# An antibody interface on a lipoyl-binding domain

## The target surface and the loops facing it

The surface covered by this antibody Fv runs from strands bearing hydrophobic and acidic side chains, across a loop, to a helical patch rich in aspartate and glutamate. It belongs to the lipoyl-binding domain of the probable glycine cleavage system H protein of *Natronomonas pharaonis*. All structures and outcomes described here are computed predictions, not measurements.

Target sequence: VVRVGITDFAQDELGDIVFVELPSVGDRIEHEAEFGVIESIKAVSDLYAPVSGEVVAVNDDLEDAPELVNDDPFGDGWLLEVE

Starting design: VH: EVQLVQSGAEVKKPGASVKVSCKASGYTLTSRNMHWVRQAPGQGLEWIGYILVRTGIPTYRRKFQGRVTMTADTSTSTVYMELSSLRSEDTAVYYCARREKEPGRRIGFAYWGQGTLVTVSS VL: DVQVTQSPSSLSASVGDRVTITCRSSQSNPIPAFGSSFSWYLHKPGKAPQLLIYEASYRASGVPDRFSGSGSGTDFTLTISSLQPEDFATYYCQQRLRRFFTFGQGTKVEIK

Predicted structure:
């Protein structure tokens, strides 16, 4: 099981995060394919999968607390887990 | 036991503003975003926008940008939507709505307030 | 802005009939995993809307088996397999694209 976070993407290009959209548990993601969206006040960024696998967990807090992606990227700001 | 209870009906003149409240119970207000939807007489449902309750940052449908303001008061567990520069076509029932939360699923609006009729007439 | 068009705008049906309502969106979600970000609602006058279907095909809690949904991309369908007296209402689809939600214009299902 691999946990994916924003640190697998160029974090320093993001401003205040206002929206995160991630796949559902059971969806499959593929290496280098788009799997999600992050929006900041400045920009929209598509998320590209760093590995292939089935999504086994998603951080459900991010829809209501998207700022955690930047504010706590190594803790509560995780995105999803894949097998 | 999630409940969303809205303020009562309002009658306004064109050019005025209206502020509708939505008091939430059965959950912590900051744990979920709050959406607003309206329905004008004889028309369909129209999404207005939502507020990130935790940060106070709203997202508005472009049509309403500049006329709508959404705010939240966590101390009273209440979200507000204010619509300014009212026109007759703003006559509608206004609803607050919240998504259901289930791990790993993108569920739609499962919880709705009872609606607030706003009438704009000269 | 995204446009979502329901068909038909209204229909008349009898109890026991099979009813099919379709929605077409002007824009699909560019991420395939989100191509099913579509919901269906039932709305009766004087009441709040009721969620029926989410993610194109999942029934919300308490929704009877006669309601089913399908589709992806831009074309989505709600089917009521055997219409009941309580099903006469207006039905709305809703697409989510990123932060934005768009309802269809509605389909009124009336008793014949």
């Amino acid at each position: 099981v691999v946990r994916v976070g924003i640190t697998d993407f160029a974090q320093d290009e993001l401003g205040d995060i206002v929206f995160v959209e991630l796949p559902s548990v059971g969806d499959r993601i593929e290496h280098e394919a788009e799997f999600g969206v992050i929006e900041s006040i400045k920009a929209v960024s598509d998320l590209y999968a760093p590995v292939s696998g089935e999504v086994v967990a998603v951080n459900d807090d991010l829809e209501d607390a998207p700022e955690l992606v930047n504010d706590d990227p190594f803790g509560d700001g995780w995105l999803l887990e894949v097998e | 036991e999630v409940q969303l209870v809205q303020s009562g009906a309002e009658v306004k003149k064109p050019g005025a503003s209206v502020k509708v409240s939505c008091k939430a119970s059965g959950y912590t207000l900051t744990s979920r975003n709050m959406h607003w939807v309206r329905q004008a007489p004889g028309q369909g449902l129209e999404w207005i926008g939502y507020i990130l309750v935790r940060t106070g940052i709203p997202t508005y449908r472009r049509k309403f940008q500049g006329r709508v303001t959404m705010t939240a008061d966590t101390s009273t567990s209440t979200v507000y939507m204010e619509l300014s520069s009212l026109r007759s076509e703003d006559t509608a029932v206004y609803y607050c709505a919240r998504r259901e939360k289930e791990p790993g699923r993108r569920i739609g609006f499962a919880y709705w307030g009872q609606g607030t009729l706003v009438t704009v007439s000269s | 802005d995204v446009q979502v068009t329901q068909s038909p705008s209204s229909l008349s049906a009898s109890v026991g009939d099979r009813v099919t309502i379709t929605c077409r969106s002007s824009q699909s979600n560019p991420i395939p995993a989100f191509g099913s970000s579509f919901s269906w609602y039932l709305h009766k006058p004087g009441k709040a809307p009721q969620l029926l279907i989410y993610e194109a095909s999942y029934r919300a809690s308490g929704v009877p088996d006669r309601f089913s949904g399908s589709g992806s991309g831009t074309d989505f369908t709600l089917t009521i397999s055997s219409l009941q007296p309580e099903d006469f209402a207006t039905y709305y689809c809703q697409q989510r694209l990123r932060r934005f939600f768009t309802f269809g214009q509605g389909t009124k299902v009336e008793i014949k």

HC and LC denote the antibody's heavy and light chains, each numbered sequentially. Initially, HC CDR-H1 and CDR-H2 face the helical patch around target Asp64, while CDR-H3 reaches toward target Ser24 and Val25. The LC loops cover the strands around target Phe19 and Glu21. Each round modifies the best design so far and is compared with it, and substitutions carry forward only where stated.

## The helical patch and the interface rim

Round 1 combines HC Leu52Val with LC Arg96Lys and scores below the starting design. HC Leu52 rests against target Val18 and Pro66, which the shorter valine hardly reaches. LC Arg96 lies against target Phe19 and pairs with Glu21 and Glu63, whereas lysine keeps only the Glu21 salt bridge. HC Asn33 also loses a hydrogen bond to target Asp64. Either substitution could be responsible.

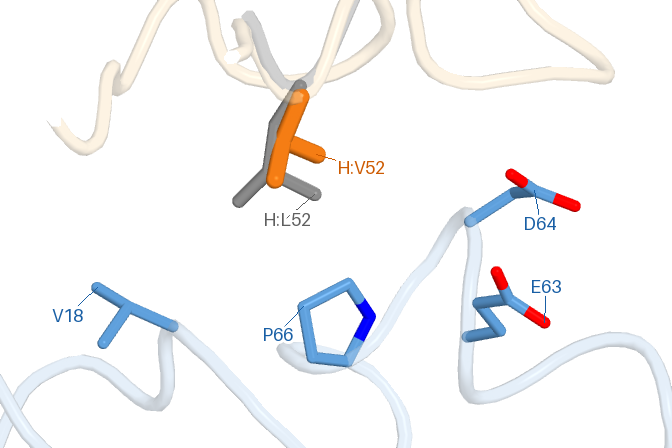
HC Leu52Val is shown with the old side chain gray, the new one orange, and target Val18, Glu63, Asp64 and Pro66 blue. Each close-up shows one of several predicted models, with close polar atoms joined by dashes; the text follows the consensus of the predictions, so the two can differ.

In round 2, HC Glu102Arg leaves predicted affinity about the same. Both side chains merely graze target Asp60. A positive charge might seem suited to an acidic target, but this CDR-H3 position appears too peripheral to exploit it.

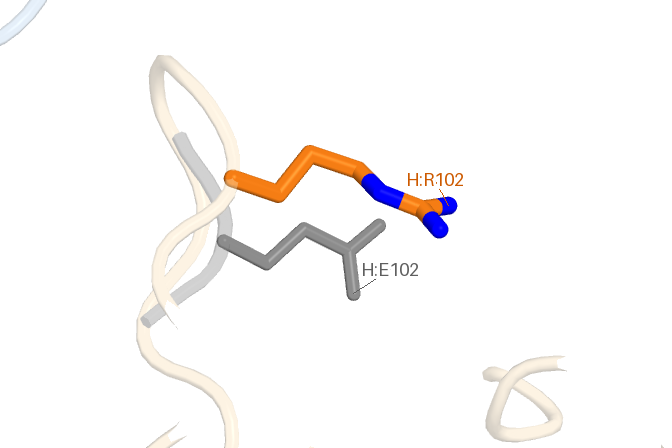
HC Glu102Arg is shown with no target residue near enough to draw.

LC Glu55Ile, in round 3, scores level with the starting design. Isoleucine cannot reproduce the hydrogen bond from this CDR-L2 glutamate to target Ser24. Bonds from HC Gly104 and Arg106 to the target backbone also disappear, suggesting some tolerance in the polar network along this loop.

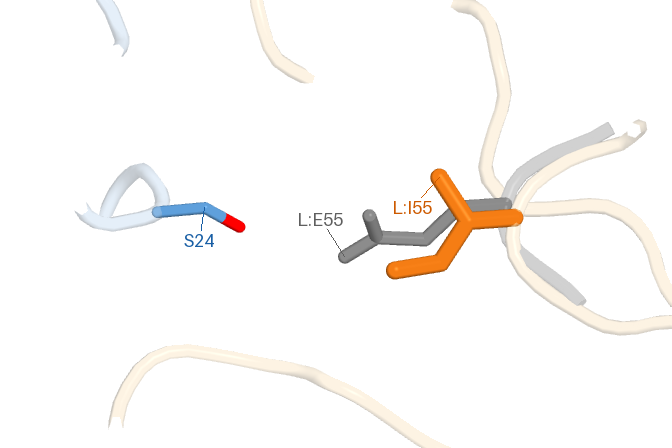
LC Glu55Ile appears beside target Ser24.

## Basic side chains in CDR-H2, CDR-H3 and CDR-L3

Round 4 pairs HC Arg105Pro with LC Arg98Asn and is expected to reduce affinity greatly. Beforehand, HC Arg105 hydrogen-bonds to the backbone of target Val25, while LC Arg98 lies across target Phe19 and Val37 and pairs with Asp46. The variant has no reliably predicted placement, so its contacts are unknown. Proline may constrain CDR-H3, and asparagine lacks arginine's reach and charge, but their effects cannot be separated.

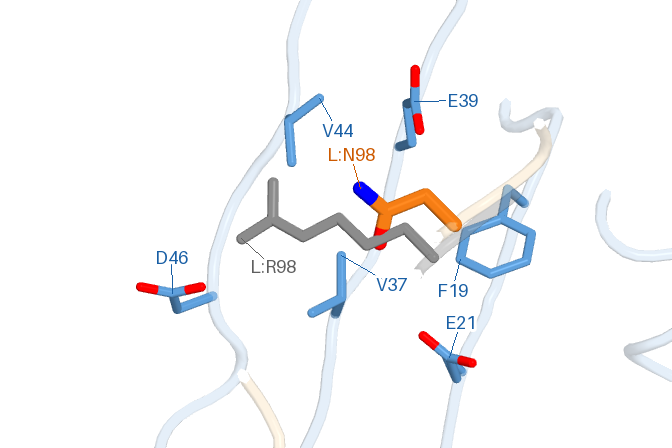
LC Arg98Asn is shown with target Phe19, Glu21, Val37, Glu39, Val44 and Asp46.

With HC Arg54Ala and HC Arg105Asn, round 5 scores below the starting design. HC Arg54 in CDR-H2 touches target Ala65 and forms a salt bridge with Glu67, which alanine cannot do. The new complex is again too uncertain to inspect. Removing positive charge opposite an acidic surface is a plausible cost, though neither substitution is tested alone.

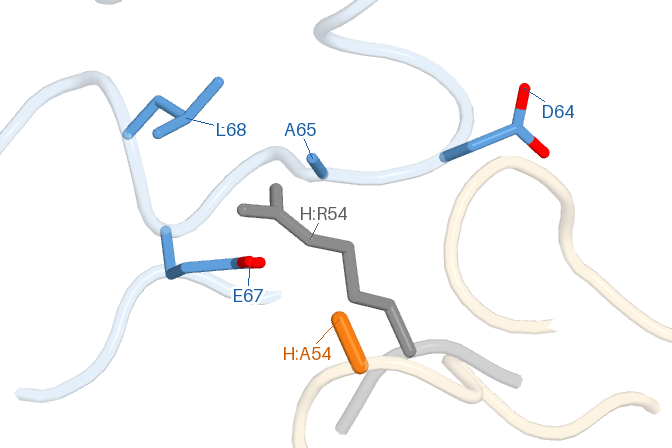
HC Arg54Ala appears with target Asp64, Ala65, Glu67 and Leu68.

Round 6 makes HC Arg105Ser alone, with essentially no change in expected affinity. Serine gives up the bond to target Val25, and hydrogen bonds from HC Asn33 to target Asp64 and LC Glu55 to target Ser24 also lapse. Arginine therefore seems dispensable in this background. That casts suspicion on the partner substitutions in rounds 4 and 5, although proline and asparagine need not behave like serine.

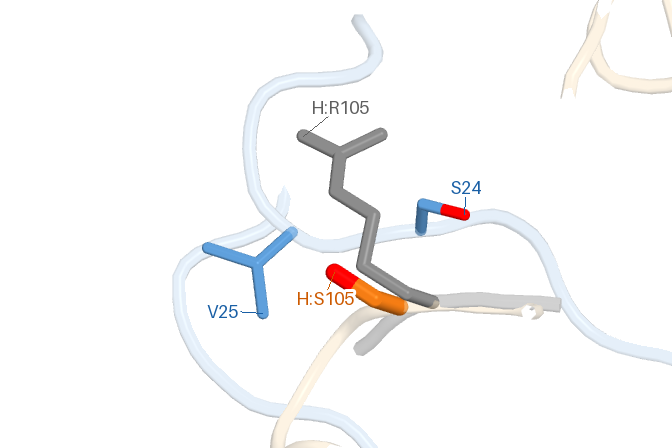
HC Arg105Ser is drawn beside target Ser24 and Val25.

HC Lys101Tyr and LC Arg98Ile together, in round 7, score far below the starting design. HC Lys101 bonds to the backbone of target Asp60 and pairs with Asp64, while LC Arg98 spans the strands. Both replacements are uncharged, and no dependable binding arrangement emerges. Rounds 4 and 7 share the loss of LC Arg98, which suggests its importance without isolating it.

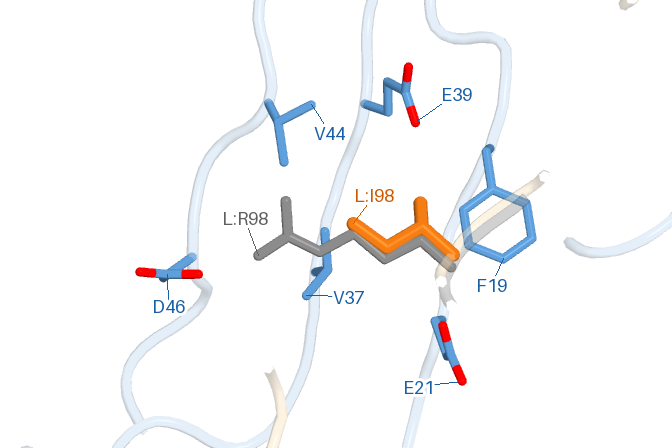
LC Arg98Ile is shown among target Phe19, Glu21, Val37, Glu39, Val44 and Asp46.

## CDR-L1 and the surface around target Glu21

Round 8 introduces LC Phe34Leu, which is expected to enhance affinity. Leucine nestles against the same target residues as phenylalanine: Glu21, Leu22, Pro23 and Gly36. Elsewhere, HC Arg99 gains packing against target Glu63, and HC Asn33 loses a hydrogen bond to target Asp64. A smaller aliphatic side chain may fit better than a rigid ring, although the contacts alone do not establish this. The substitution carries forward.

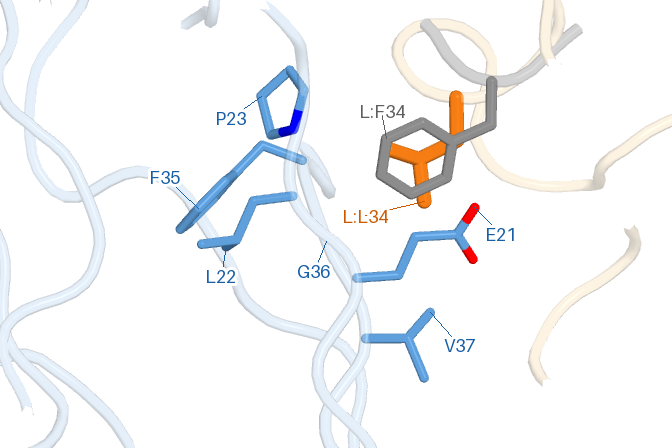
LC Phe34Leu appears with target Glu21, Leu22, Pro23, Phe35, Gly36 and Val37.

Round 9 adds HC Arg106Lys and LC Ser36Asn and scores above the best design so far. In that design, HC Arg106 pairs with target Glu21 and hydrogen-bonds to Ser24. Lysine keeps the salt bridge but bonds to the backbone of target Leu22 instead. Neither residue at LC position 36 makes a steady target contact, yet nearby LC Asn29 gains a bond to target Glu21 and LC Leu34 reaches target Phe35. An adjustment of CDR-L1 may thus contribute. Credit belongs to the pair, and both are retained.

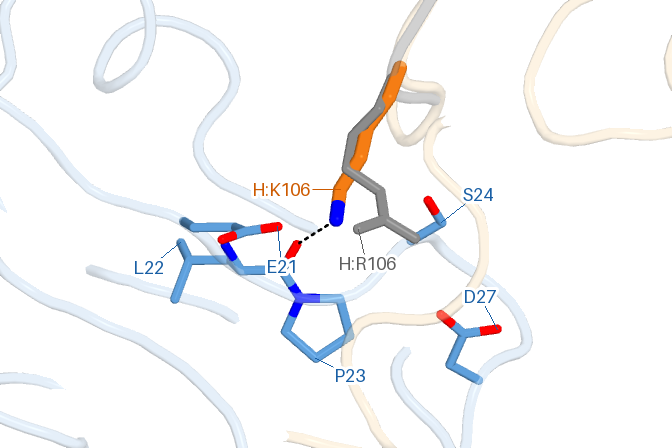
HC Arg106Lys is drawn with target Glu21, Leu22, Pro23, Ser24 and Asp27.

In round 10, LC Ile31Arg scores on a par with the best design so far. Isoleucine lies against target Glu34 and Phe35, whereas arginine contacts Val37 and pairs with Asp46. LC Arg98 also engages target Glu39, but the CDR-L1 contacts gained in round 9 disappear. The new charge pairs may simply offset those losses.

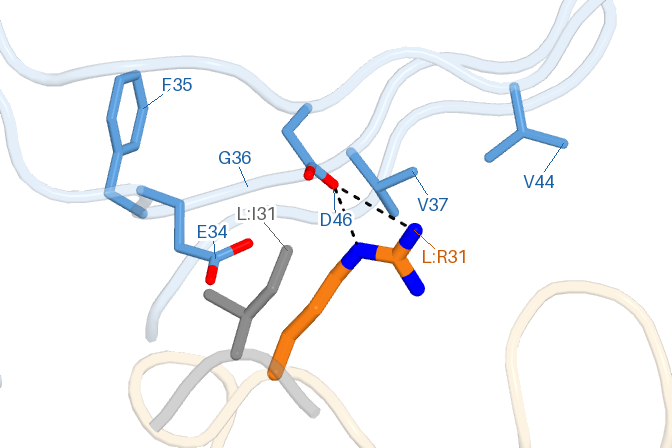
LC Ile31Arg is shown with target Glu34, Phe35, Gly36, Val37, Val44 and Asp46.

## CDR-H1 on the helix, with CDR-L2 and CDR-L3

HC Asn33His with LC Arg98Phe, in round 11, is expected to reduce affinity. HC Asn33 fits against target Asp64, bonding to it through both side chain and backbone, and also bonds to the backbone of Glu63. Histidine preserves the bonds involving backbone but loses the packing and side-chain bond to Asp64. At LC position 98, phenylalanine keeps contact with target Val37 but not Phe19, so an aromatic ring does not guarantee aromatic packing. The bond from LC Asn29 to target Glu21 is lost too. Either substitution may carry the cost.

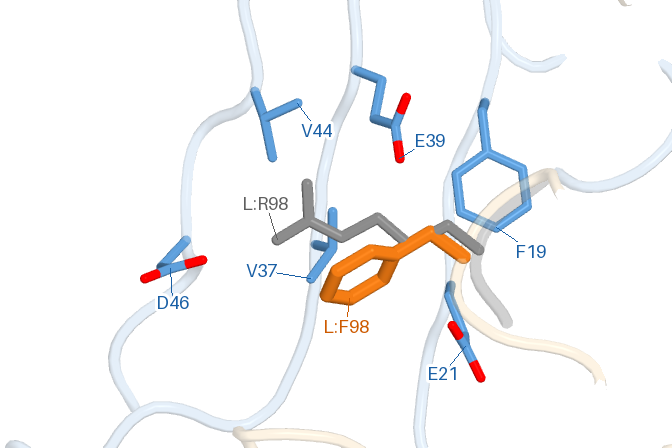
LC Arg98Phe appears among target Phe19, Glu21, Val37, Glu39, Val44 and Asp46.

Round 12 combines HC Asn33Lys and LC Glu55His, scoring below the best design so far. Lysine adds a salt bridge to target Glu63 but sacrifices asparagine's packing and side-chain bond to Asp64. Histidine loses the bond to target Ser24, while HC Arg105 releases target Val25 and HC Lys106 releases target Glu21. Since round 3 tolerates losing LC Glu55, HC position 33 is the likelier cause, though this remains an inference.

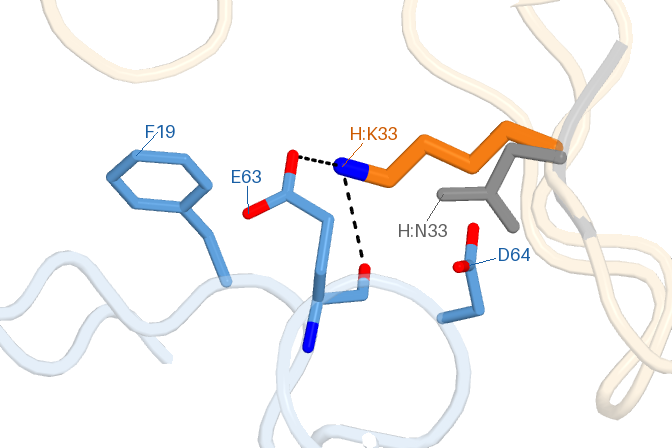
HC Asn33Lys is drawn beside target Phe19, Glu63 and Asp64.

## Around the meeting of CDR-L1 and CDR-H3

LC Leu34Arg and LC Ser37Thr leave expected affinity about unchanged in round 13. Arginine forms salt bridges with target Glu21 and Glu34 and touches Val37, giving up leucine's contacts with Leu22, Pro23 and Phe35. Threonine loses serine's marginal contact with target Glu21. HC Lys106 and LC Asn29 also release that glutamate, so the arginine seems partly to replace existing partners.

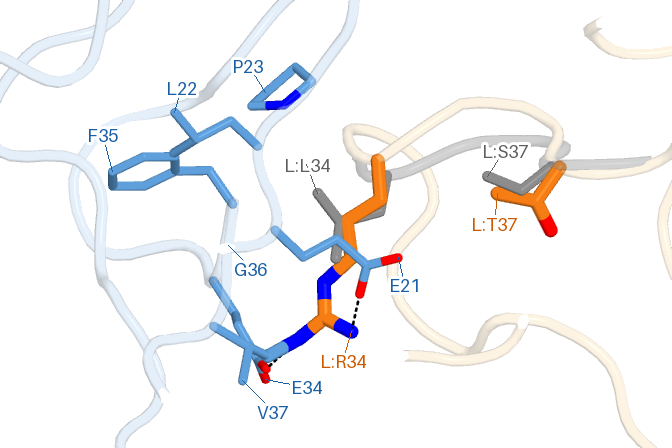
LC Leu34Arg and LC Ser37Thr appear with target Glu21, Leu22, Pro23, Glu34, Phe35, Gly36 and Val37.

Round 14, HC Arg105Gln, scores below the best design so far. Glutamine drops the bond to the backbone of target Val25, and HC Lys106 loses its salt bridge to target Glu21, although CDR-L3 gains contacts with target Glu39 and Val18. Serine loses the same Val25 bond without penalty in round 6, so that bond alone cannot explain both results. The replacement's identity or the changed background, which now includes neighboring HC Lys106, may matter.

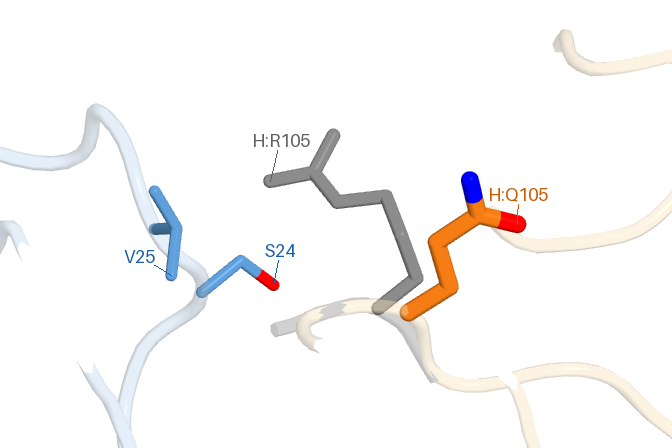
HC Arg105Gln is shown beside target Ser24 and Val25.

In round 15, HC Glu102Tyr and HC Ile107Val are together expected to enhance affinity. Tyrosine, like glutamate, only brushes target Asp60, and neither residue at HC position 107 has a lasting target contact. The contacts do not explain the gain, though an effect on CDR-H3 shape is possible. Removing negative charge seems insufficient by itself, given round 2. Both substitutions carry forward.

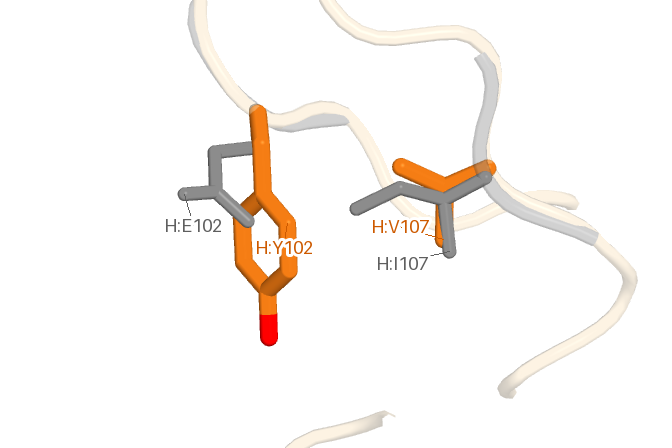
HC Glu102Tyr and HC Ile107Val are shown with no target residue close enough to include.

Round 16 makes HC Lys101Arg and LC Leu34Met and scores level with the best design so far. Arginine reproduces lysine's contacts with target Asp60 and its salt bridges to Asp61 and Asp64, suggesting that either basic residue serves. Methionine retains target Glu21, Leu22 and Gly36 but not Pro23 or Phe35. HC Lys106 takes up contact with target Pro23 while losing its Glu21 salt bridge.

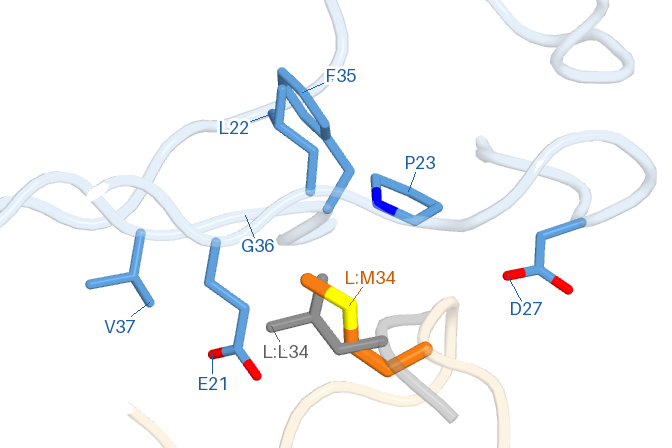
LC Leu34Met is drawn with target Glu21, Leu22, Pro23, Asp27, Phe35, Gly36 and Val37.

HC Ser31Arg and LC Leu34Tyr, in round 17, are expected to reduce affinity. HC position 31 remains at the fringe of target Asp64. Tyrosine gains hydrogen bonds to target Glu21 but loses packing against Phe35 and Gly36. HC Lys106 releases target Glu21, and CDR-H2 loses packing against target Val18 and Glu67. A poorer fit for aromatic rings at LC position 34 would agree with round 8, although the HC substitution may contribute.

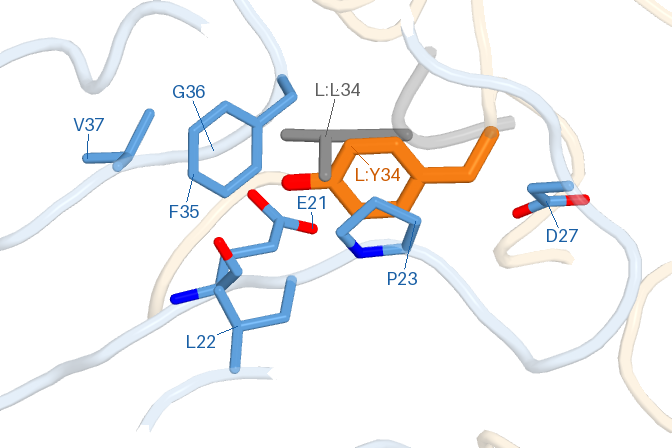
LC Leu34Tyr appears with target Glu21, Leu22, Pro23, Asp27, Phe35, Gly36 and Val37.

## The whole interface

The best design overall is that of round 15, which scores far above the start and has a confidently predicted interface. It carries HC Glu102Tyr, Arg106Lys and Ile107Val, together with LC Phe34Leu and Ser36Asn.

Final design: VH: EVQLVQSGAEVKKPGASVKVSCKASGYTLTSRNMHWVRQAPGQGLEWIGYILVRTGIPTYRRKFQGRVTMTADTSTSTVYMELSSLRSEDTAVYYCARREKYPGRKVGFAYWGQGTLVTVSS VL: DVQVTQSPSSLSASVGDRVTITCRSSQSNPIPALGNSFSWYLHKPGKAPQLLIYEASYRASGVPDRFSGSGSGTDFTLTISSLQPEDFATYYCQQRLRRFFTFGQGTKVEIK

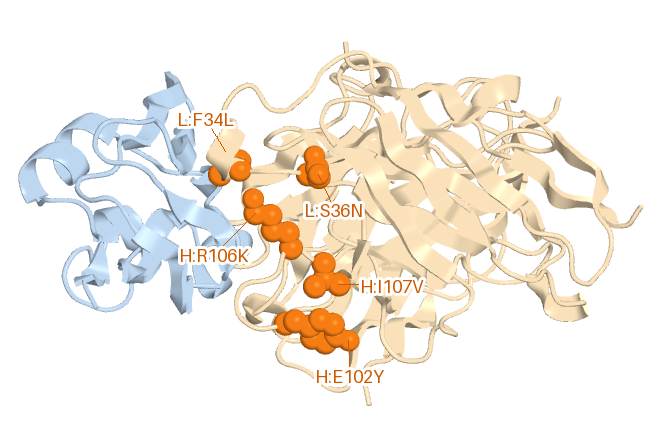
The final complex is shown with the target pale blue, the antibody pale orange, and side chains that differ from the start as orange spheres.

On the helical patch, the predictions favor basic side chains placed directly opposite carboxylates: HC Arg54 at target Glu67, HC Arg99 at target Glu63, and lysine or arginine at HC position 101 for target Asp61 and Asp64. Compact, polar HC Asn33 fits target Asp64, and HC Leu52 spans target Val18 and Pro66. On the strands, they favor LC Arg96, Arg98 and Arg99, whose long side chains cover target Phe19 amid acidic neighbors. Support for these positions comes from modelled contacts and paired substitutions, so individual contributions remain uncertain.

Around target Glu21 and Pro23, the clearest preference is for leucine over phenylalanine at LC position 34, with methionine and arginine tolerated in the combinations tested. The predictions also favor HC Lys106 together with LC Asn36, and HC Tyr102 together with HC Val107, while keeping HC Arg105 beside target Val25.

They argue against aromatic rings at LC position 34, glutamine at HC position 105 and, more tentatively, larger residues at HC position 33 or uncharged ones at LC position 98 and HC positions 54 and 101. Extra arginines bring no predicted gain in the places tried, so even on this acidic surface, positive charge appears useful only where it fits the contacts around it.